# Editing a minibinder against UTP--glucose-1-phosphate uridylyltransferase

The target is UTP--glucose-1-phosphate uridylyltransferase from Pseudomonadota.

Target sequence: MKLNKAILPVAGLGTRFLPATKSIPKEMLPIVDTPLVEFAVDEAVDAGIEEIIFITSHTKIAIQEHFRRNIELEQKLLDAKKDYQVERINLGKYKDIKFSFVNQEVQLGLGDAIYQAKSLIRSDEFFCVLLADDLFYSKVGVTSQLVEKFKELGKSIIALNKVDSAETKKYGVIDPEKLENGIYKVNDIVEKPQSDPPSSLAVTGRYILSGEIMSILKDTKAGFGGEIQLTDAIKHMISSEGVFGLEYDGKKFDCGSKEGFIDANIFFAKKQNLIS

Starting binder: DDDDDNAVTIKKPGFSITKSSDDDGEVTLIFTFPYGSADASDDEAFDDALAEVKRRFEERRRRRRRR

Predicted structure:
Amino acid sequence: MKLNKAILPVAGLGTRFLPATKSIPKEMLPIVDTPLVEFAVDEAVDAGIEEIIFITSHTKIAIQEHFRRNIELEQKLLDAKKDYQVERINLGKYKDIKFSFVNQEVQLGLGDAIYQAKSLIRSDEFFCVLLADDLFYSKVGVTSQLVEKFKELGKSIIALNKVDSAETKKYGVIDPEKLENGIYKVNDIVEKPQSDPPSSLAVTGRYILSGEIMSILKDTKAGFGGEIQLTDAIKHMISSEGVFGLEYDGKKFDCGSKEGFIDANIFFAKKQNLIS
Amino acid sequence: DDDDDNAVTIKKPGFSITKSSDDDGEVTLIFTFPYGSADASDDEAFDDALAEVKRRFEERRRRRRRR
């Protein structure tokens, strides 16, 4: 079983962060001095991912440039003897990583965004999905936690977080069958249930999915909010292949909201001793 | 440059650009950057390759329709 590719959807408009995101992709907004997208990429690379596939608009080249060397800047920093700053832009940690950018013209939902990478994913392989808006702080990266369980189970695994009952309407929510060590068998999954959620276990933006999901996504109709939902495709995959969930260990920041983005910045600023 | 009836690819030092269509006619544009290809980040070279990929792709679509 091969698991060496990750899809990062980054084509969103970032309207909650206007005016900053008028000209800057929201995924390039910094947590202190590190772009949000770099956290997700580093989490995937640390988990053993070898190819990062961005689903992006063709007008958002900043992410492309962030993961490529800037020789002119490097030379200027070297000439100024700014060794610390040279190290801060060193791309050696990506020396074995291929970066692919799939251009998406129309935003039709998370399921559609993932489907845009169909030519890069074989049906007989697995792949990760990372949503950069979900920022994690953990001893072992959340993607690495999923990969470890994938080695044991050989099946699709989604990251789960226990949420208050009032919050379940914001997320995909599973109907769980509890196993051991934070593992669940997923008997059903519902996108943003407005009443009677099947549990308090909400899907978060880390997935390991079978490549067979691409054929399911091809036929997935618009669902909640008129969008093609990844959750709806996962629901179909439950009966054909089975799906598991992992209640991960770690802290999550919802950086898709101003409050969560601010909270993440405060947390990391304290970790770096920039504030008390 | 590796072309077939459904896809056009231009490979340059430091990047490649592919424009392709699937069986349903959906068009995809993909940019790939292997690590260590610093000299290929020239914006002009990228823009030229992108324009050429688009031009070749349209030519191949016209050829398929004639058959």
């Amino acid at each position: 079983m091969k698991l060496n590719k990750a899809i990062l959807p980054v084509a969103g408009l970032g309207t909650r962060f206007l005016p900053a995101t008028k000209s800057i992709p929201k995924e390039m907004l910094p947590i202190v001095d590190t772009p949000l997208v770099e956290f997700a990429v580093d989490e995937a690379v640390d988990a053993g991912i070898e190819e990062i596939i961005f689903i992006t608009s063709h007008t958002k080249i900043a992410i492309q440039e962030h993961f490529r060397r800037n020789i002119e800047l490097e030379q200027k920093l070297l000439d100024a003897k700014k060794d610390y700053q040279v190290e801060r832009i060193n791309l050696g940690k990506y020396k074995d990583i291929k970066f692919s950018f799939v251009n998406q013209e129309v935003q039709l939902g998370l399921g559609d965004a993932i489907y845009q990478a169909k030519s890069l994913i074989r049906s007989d392989e697995f792949f990760c999905v990372l949503l950069a808006d979900d920022l994690f702080y953990s001893k072992v990266g959340v993607t690495s936690q999923l990969v470890e369980k994938f080695k044991e189970l050989g099946k699709s695994i989604i990251a789960l977080n226990k949420v208050d009952s009032a919050e379940t309407k914001k997320y995909g929510v599973i109907d769980p069958e509890k196993l051991e060590n934070g593992i669940y068998k997923v008997n059903d999954i519902v996108e943003k249930p407005q009443s009677d959620p099947p549990s308090s276990l909400a899907v978060t933006g880390r997935y390991i999915l079978s490549g067979e999901i691409m054929s399911i996504l091809k036929d997935t109709k618009a669902g909640f909010g008129g969008e093609i939902q990844l959750t709806d495709a996962i629901k179909h995959m439950i009966s054909s292949e089975g799906v598991f969930g992992l209640e991960y260990d770690g802290k999550k920041f919802d950086c898709g909201s101003k409050e969560g983005f601010i909270d993440a910045n405060i947390f990391f600023a304290k970790k770096q001793n920039l504030i008390s | 440059d590796d072309d077939d009836d459904n896809a056009v690819t231009i490979k340059k030092p430091g990047f490649s650009i592919t424009k392709s269509s699937d069986d349903d006619g959906e068009v995809t544009l993909i940019f790939t950057f292997p690590y260590g290809s610093a000299d290929a980040s020239d914006d002009e070279a990228f823009d030229d390759a992108l324009a050429e990929v688009k031009r070749r792709f349209e030519e191949r679509r016209r050829r398929r329709r004639r058959r």

Every structure and outcome here is a computer prediction, and none has been measured in the lab.

## The third strand and the following loop

The first mutant, L29E/Y35F, scores below the starting design, which remains the baseline. In that design, binder Leu29 pairs its backbone with target Asn103 and rests against it. Binder Tyr35 hydrogen-bonds to the backbone of target Leu91 and lies against Leu91, Tyr94 and Lys95. The edits add a charge and remove a hydroxyl, but the mutant has no reliable pose to show which matters.

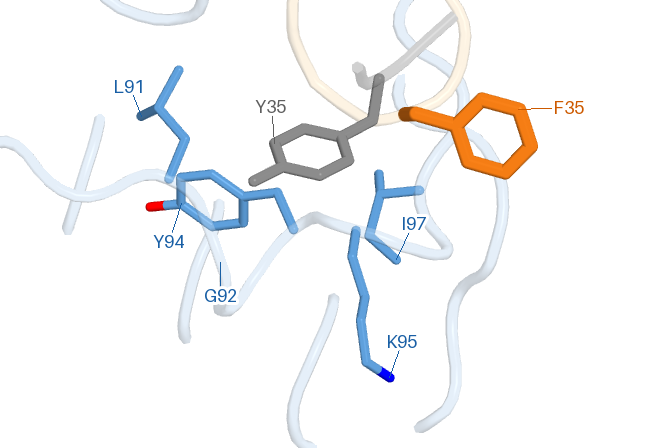
Y35F near target Leu91, Tyr94 and Lys95, with the old side chain gray, the new one orange and target residues blue. In every panel, a dashed line is a polar contact in that particular model; the discussion ignores those that don't recur across predictions.

I30R/A40V is expected to reduce affinity greatly, and its pose is also uncertain. Binder Ala40 has no lasting contact to lose, whereas Ile30 sits against target Val102 and Leu120. A charged arginine plausibly suits that greasy patch poorly, though the edits are not tested separately.

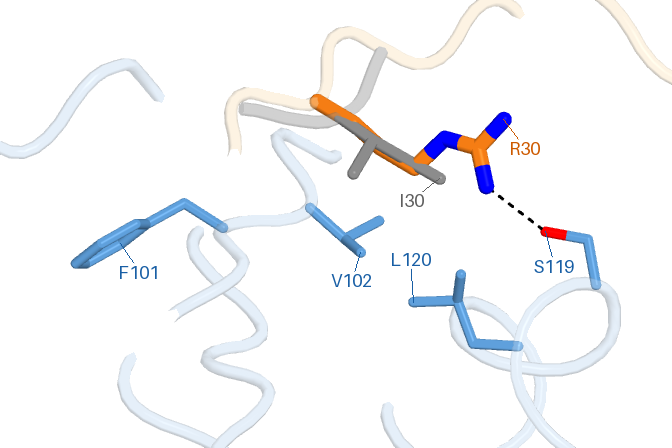
I30R beside target Val102 and Leu120.

F31M/Y35I scores about level with the baseline. Binder Met31 keeps phenylalanine's backbone pairing and packing with target Phe101, and also reaches Thr59. Binder Ile35 trades tyrosine's contacts for target Asp96 and Lys98, which may compensate.

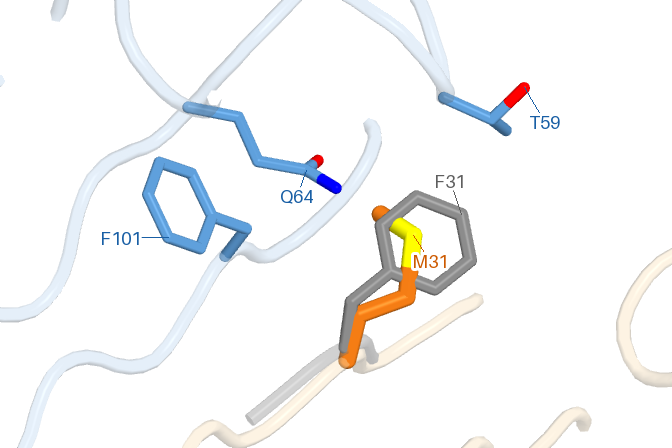
F31M near target Thr59, Gln64 and Phe101.

A40D alone makes little difference. Unlike alanine, binder Asp40 hydrogen-bonds to the backbone of target Arg69 and Ile71 and touches Asn70 and Ile71. Binder Asp39 engages the same target loop, while Phe33 loses target Gln64. The added contacts bring no clear gain, so the edit is not kept.

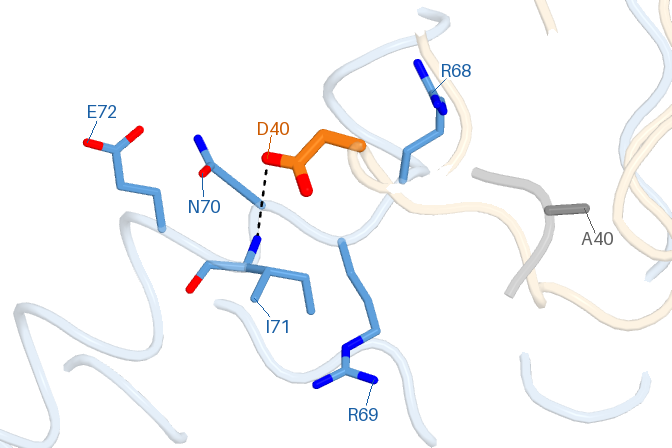
A40D beside target Arg69, Asn70 and Ile71, with the old binder laid onto the new pose.

## The strand's end and the first helix

F33Y/P34Q is expected to enhance affinity and becomes the baseline. Binder Tyr33 keeps phenylalanine's backbone pairing with target Phe99 and adds a hydrogen bond to the backbone of Phe67. Binder Gln34 bonds to the backbone of target Asp96, where proline made no lasting contact. Nearby, binder Tyr35 gains target Phe67 and Phe99. The new hydroxyl may anchor the ring, and removing proline may free the strand's end, but neither edit can take sole credit.

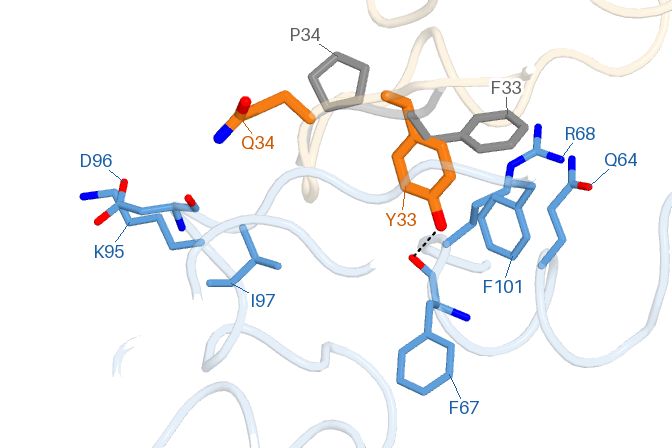
F33Y/P34Q near target Phe67, Arg68, Asp96 and Phe101.

F31M/Y35W falls below this baseline. Binder Met31 keeps its backbone pairing but loses phenylalanine's packing on target Gln64 and Phe101. Binder Trp35 touches more of the target than tyrosine does, including Arg68 and Arg69, yet loses a hydrogen bond to the Asn90 backbone. The bond from binder Gln34 to target Asp96 also goes. A larger ring does not guarantee a better fit.

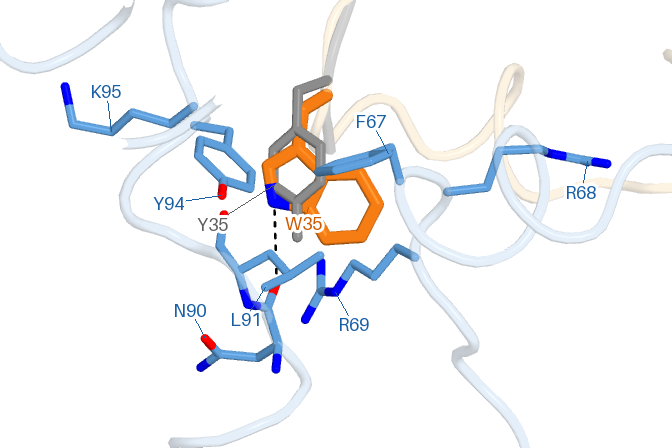
Y35W among target Phe67, Arg68, Arg69, Asn90, Leu91 and Tyr94.

With F31M/D43L, predicted affinity is essentially unchanged. This time binder Met31 does lie against target Phe101. Binder Leu43 replaces aspartate's salt bridge to target Arg68 with simple packing, and removes a negative charge near Glu65. Methionine's tolerance here suggests that tryptophan contributed to the previous decline.

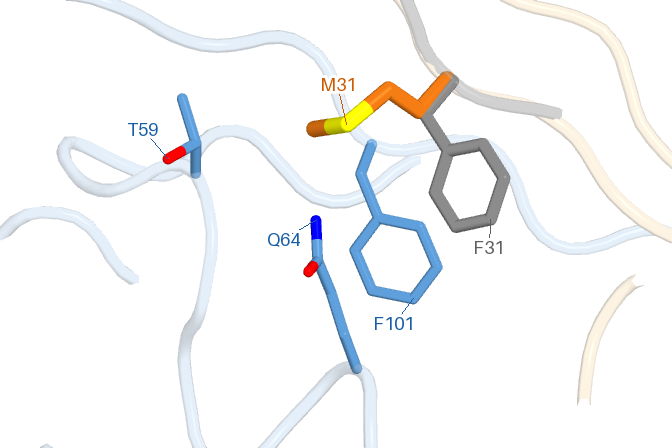
F31M near target Thr59, Gln64 and Phe101.

D43T also scores on a par with the baseline. Binder Thr43 has no persistent target contact, so both the attraction to Arg68 and the repulsion from Glu65 disappear. The two may roughly cancel.

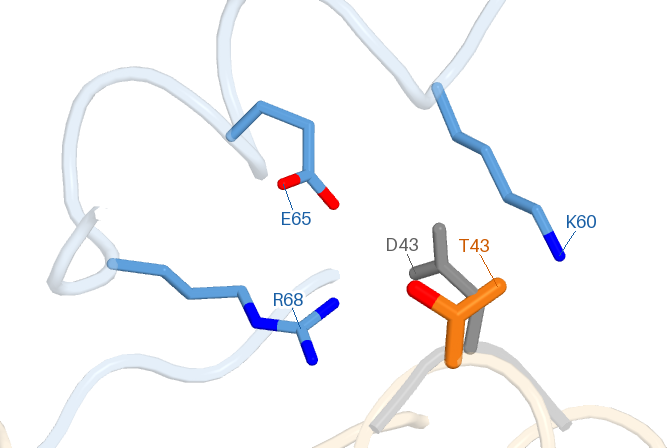
D43T near target Glu65 and Arg68.

D1I/F31L has no clear effect. Binder position 1 makes no lasting contact with either side chain. Binder Leu31 reproduces phenylalanine's packing on target Gln64 and Phe101 and keeps the backbone pairing, suggesting that this site needs hydrophobic bulk more than a ring.

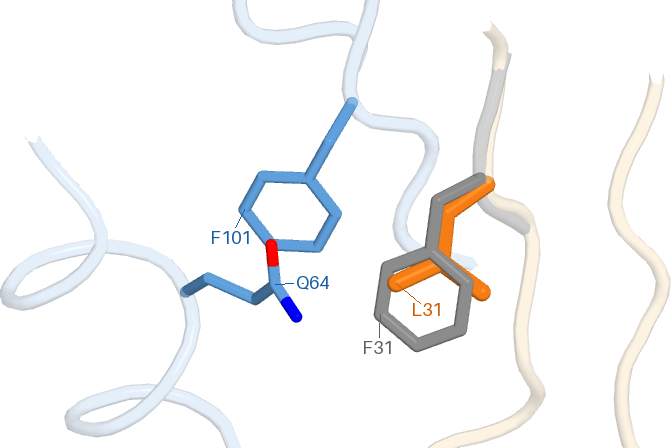
F31L beside target Gln64 and Phe101.

## The charged edge of the interface

D22S/F31L again scores about the same. Binder Ser22 gives up aspartate's packing and salt bridge with target Lys118, while Leu31 still covers target Phe101. The bridge seems dispensable, perhaps because water competes for these charges.

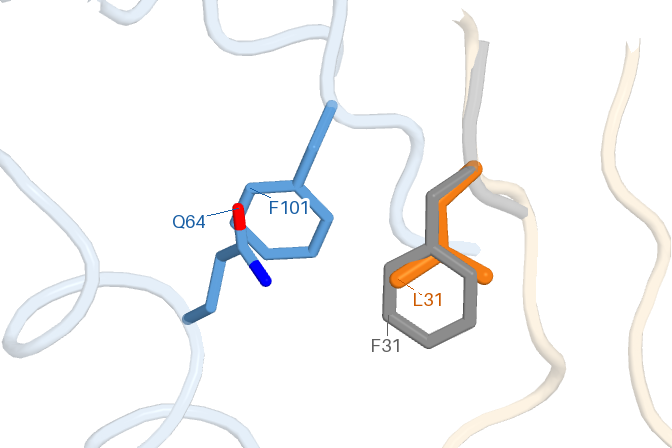
F31L next to target Gln64 and Phe101.

E26R scores above the baseline and is carried forward. Binder Glu26 hydrogen-bonds to target Gln116 but sits close to the similarly charged Asp112. Arginine gives up that bond and forms a salt bridge with Asp112. Turning repulsion into attraction is the likely benefit, although binder Tyr35 also gains contact with target Arg69.

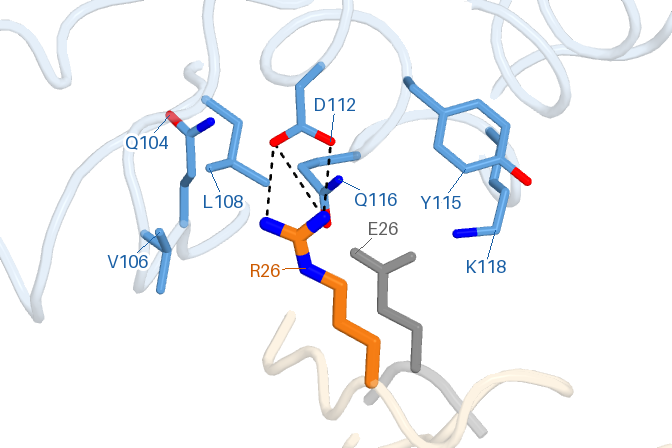
E26R near target Val106, Asp112 and Gln116.

## The loop and its adjoining strand

Q34S/Y35F is expected to reduce affinity. Binder Ser34 loses glutamine's bond to target Asp96 and only grazes Ile97 and Lys98. Binder Phe35 keeps its backbone pairing with target Ile97 but loses the hydrogen bond to Leu91 and the packing on Phe67 and Arg68. Tyrosine's hydroxyl may hold the ring in place, though the serine could share the blame.

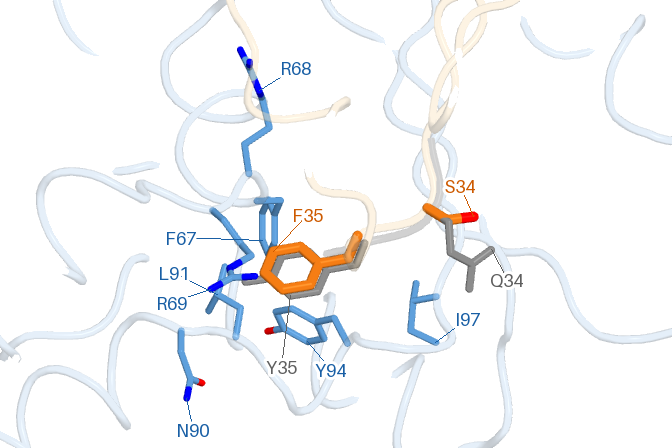
Q34S/Y35F near target Phe67, Arg68, Leu91, Tyr94 and Ile97.

A38Y/A40D scores far above the baseline and replaces it. Where alanine had no lasting contact, binder Tyr38 lies against target Arg68 and hydrogen-bonds to it, a common pairing for these side chains. Binder Asp40 exchanges alanine's backbone bond to Arg68 for bonds to the target backbone at Arg69, Ile71 and Glu72, despite Glu72's like charge. Binder Asp39 now engages target Arg68 and Arg69. Since A40D alone changed little on an earlier baseline, the gain may come from Tyr38 or from the pair together.

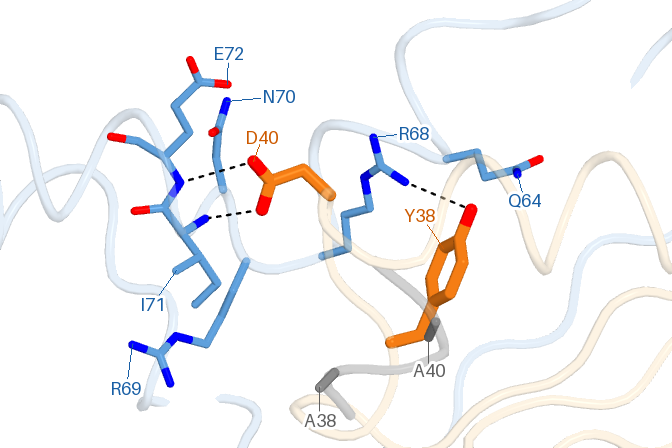
A38Y/A40D along target Arg68 to Glu72, with the old binder laid onto the new pose.

G14A/Q34D leaves predicted affinity about where it is. Binder position 14 has no lasting target contact before or after. Binder Asp34 turns glutamine's packing on target Lys98 into a salt bridge, without evident benefit.

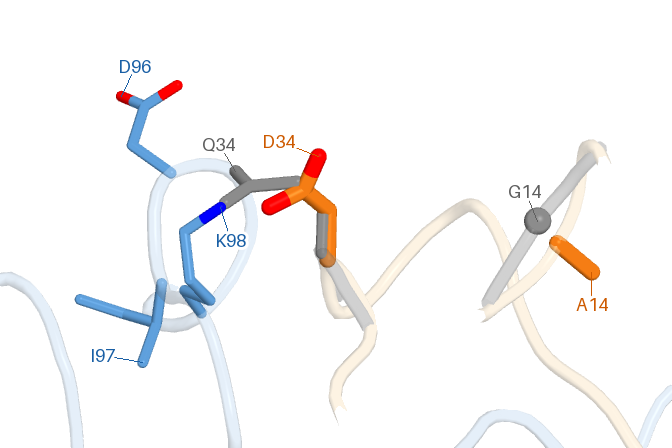
G14A/Q34D, with target Asp96, Ile97 and Lys98 drawn.

R26K/L29Q scores below the baseline. Binder Arg26 both bridges to target Asp112 and bonds to the Val106 backbone, while lysine holds neither contact. Binder Gln29 keeps leucine's backbone pairing with target Asn103. The loss therefore seems to lie at position 26, where arginine's broad guanidinium group can reach partners that lysine misses, though L29Q is not tested alone.

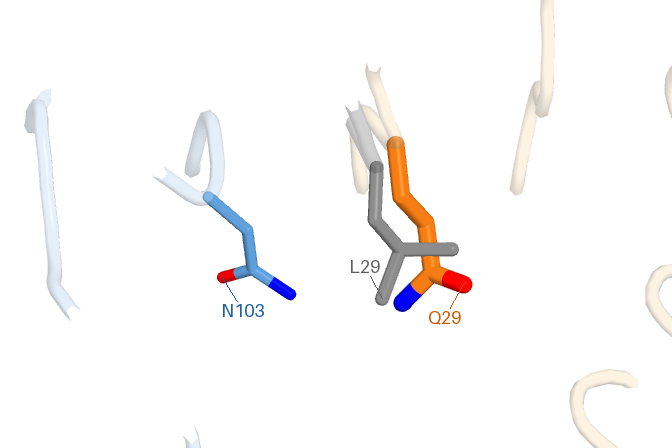
L29Q beside target Asn103.

F31S/D40L is expected to reduce affinity sharply. Binder Ser31 retains backbone pairing but no longer covers target Gln64 or Phe101. Binder Leu40 touches target Ile71 but loses aspartate's hydrogen bonds, and binder Tyr35 loses its bond to target Leu91. Either edit could account for much of the drop.

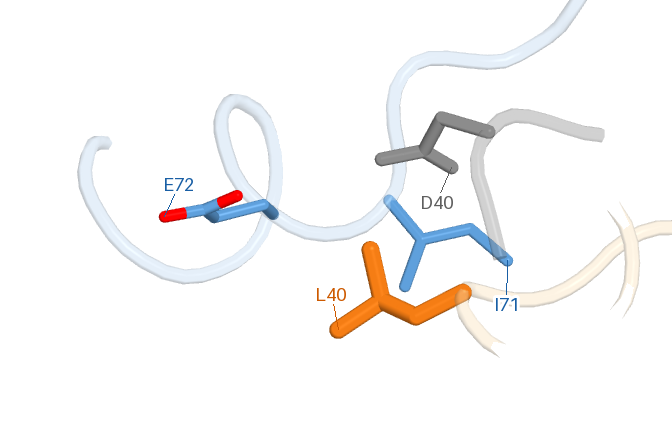
D40L near target Ile71 and Glu72, with the old binder laid onto the new pose.

## What this target wants

The best design carries E26R/F33Y/P34Q/A38Y/A40D and scores far above the start, with a confidently predicted interface.

Final binder: DDDDDNAVTIKKPGFSITKSSDDDGRVTLIFTYQYGSYDDSDDEAFDDALAEVKRRFEERRRRRRRR

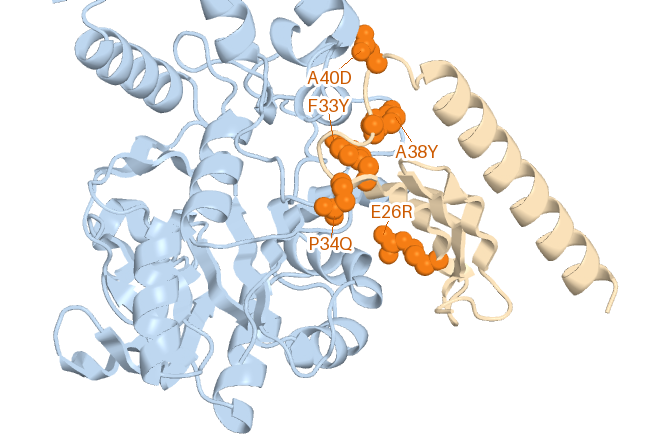
The final complex, with the target pale blue, the binder pale orange and side chains that differ from the start as orange spheres.

The predictions favor a binder strand whose backbone at positions 29, 31, 33 and 35 pairs with target Asn103, Phe101, Phe99 and Ile97. Along it, they favor isoleucine at 30 against target Val102 and Leu120, and a sizeable hydrophobic residue at 31, whether phenylalanine, leucine or methionine. Tyrosines at 33 and 35 combine packing with hydrogen bonds to the target backbone, and glutamine or aspartate serves at 34.

At one end of the strand, the predictions favor binder Arg26 facing target Asp112. At the other, they favor Tyr38 on target Arg68 together with Asp40 along the Arg69 to Glu72 backbone. The salt bridges from binder positions 22 and 43 appear optional.

Glutamate at 26 is best avoided. So, more tentatively because they come in paired edits, are lysine at 26, glutamate or glutamine at 29, arginine at 30, serine at 31 or 34, phenylalanine or tryptophan at 35, and valine or leucine at 40.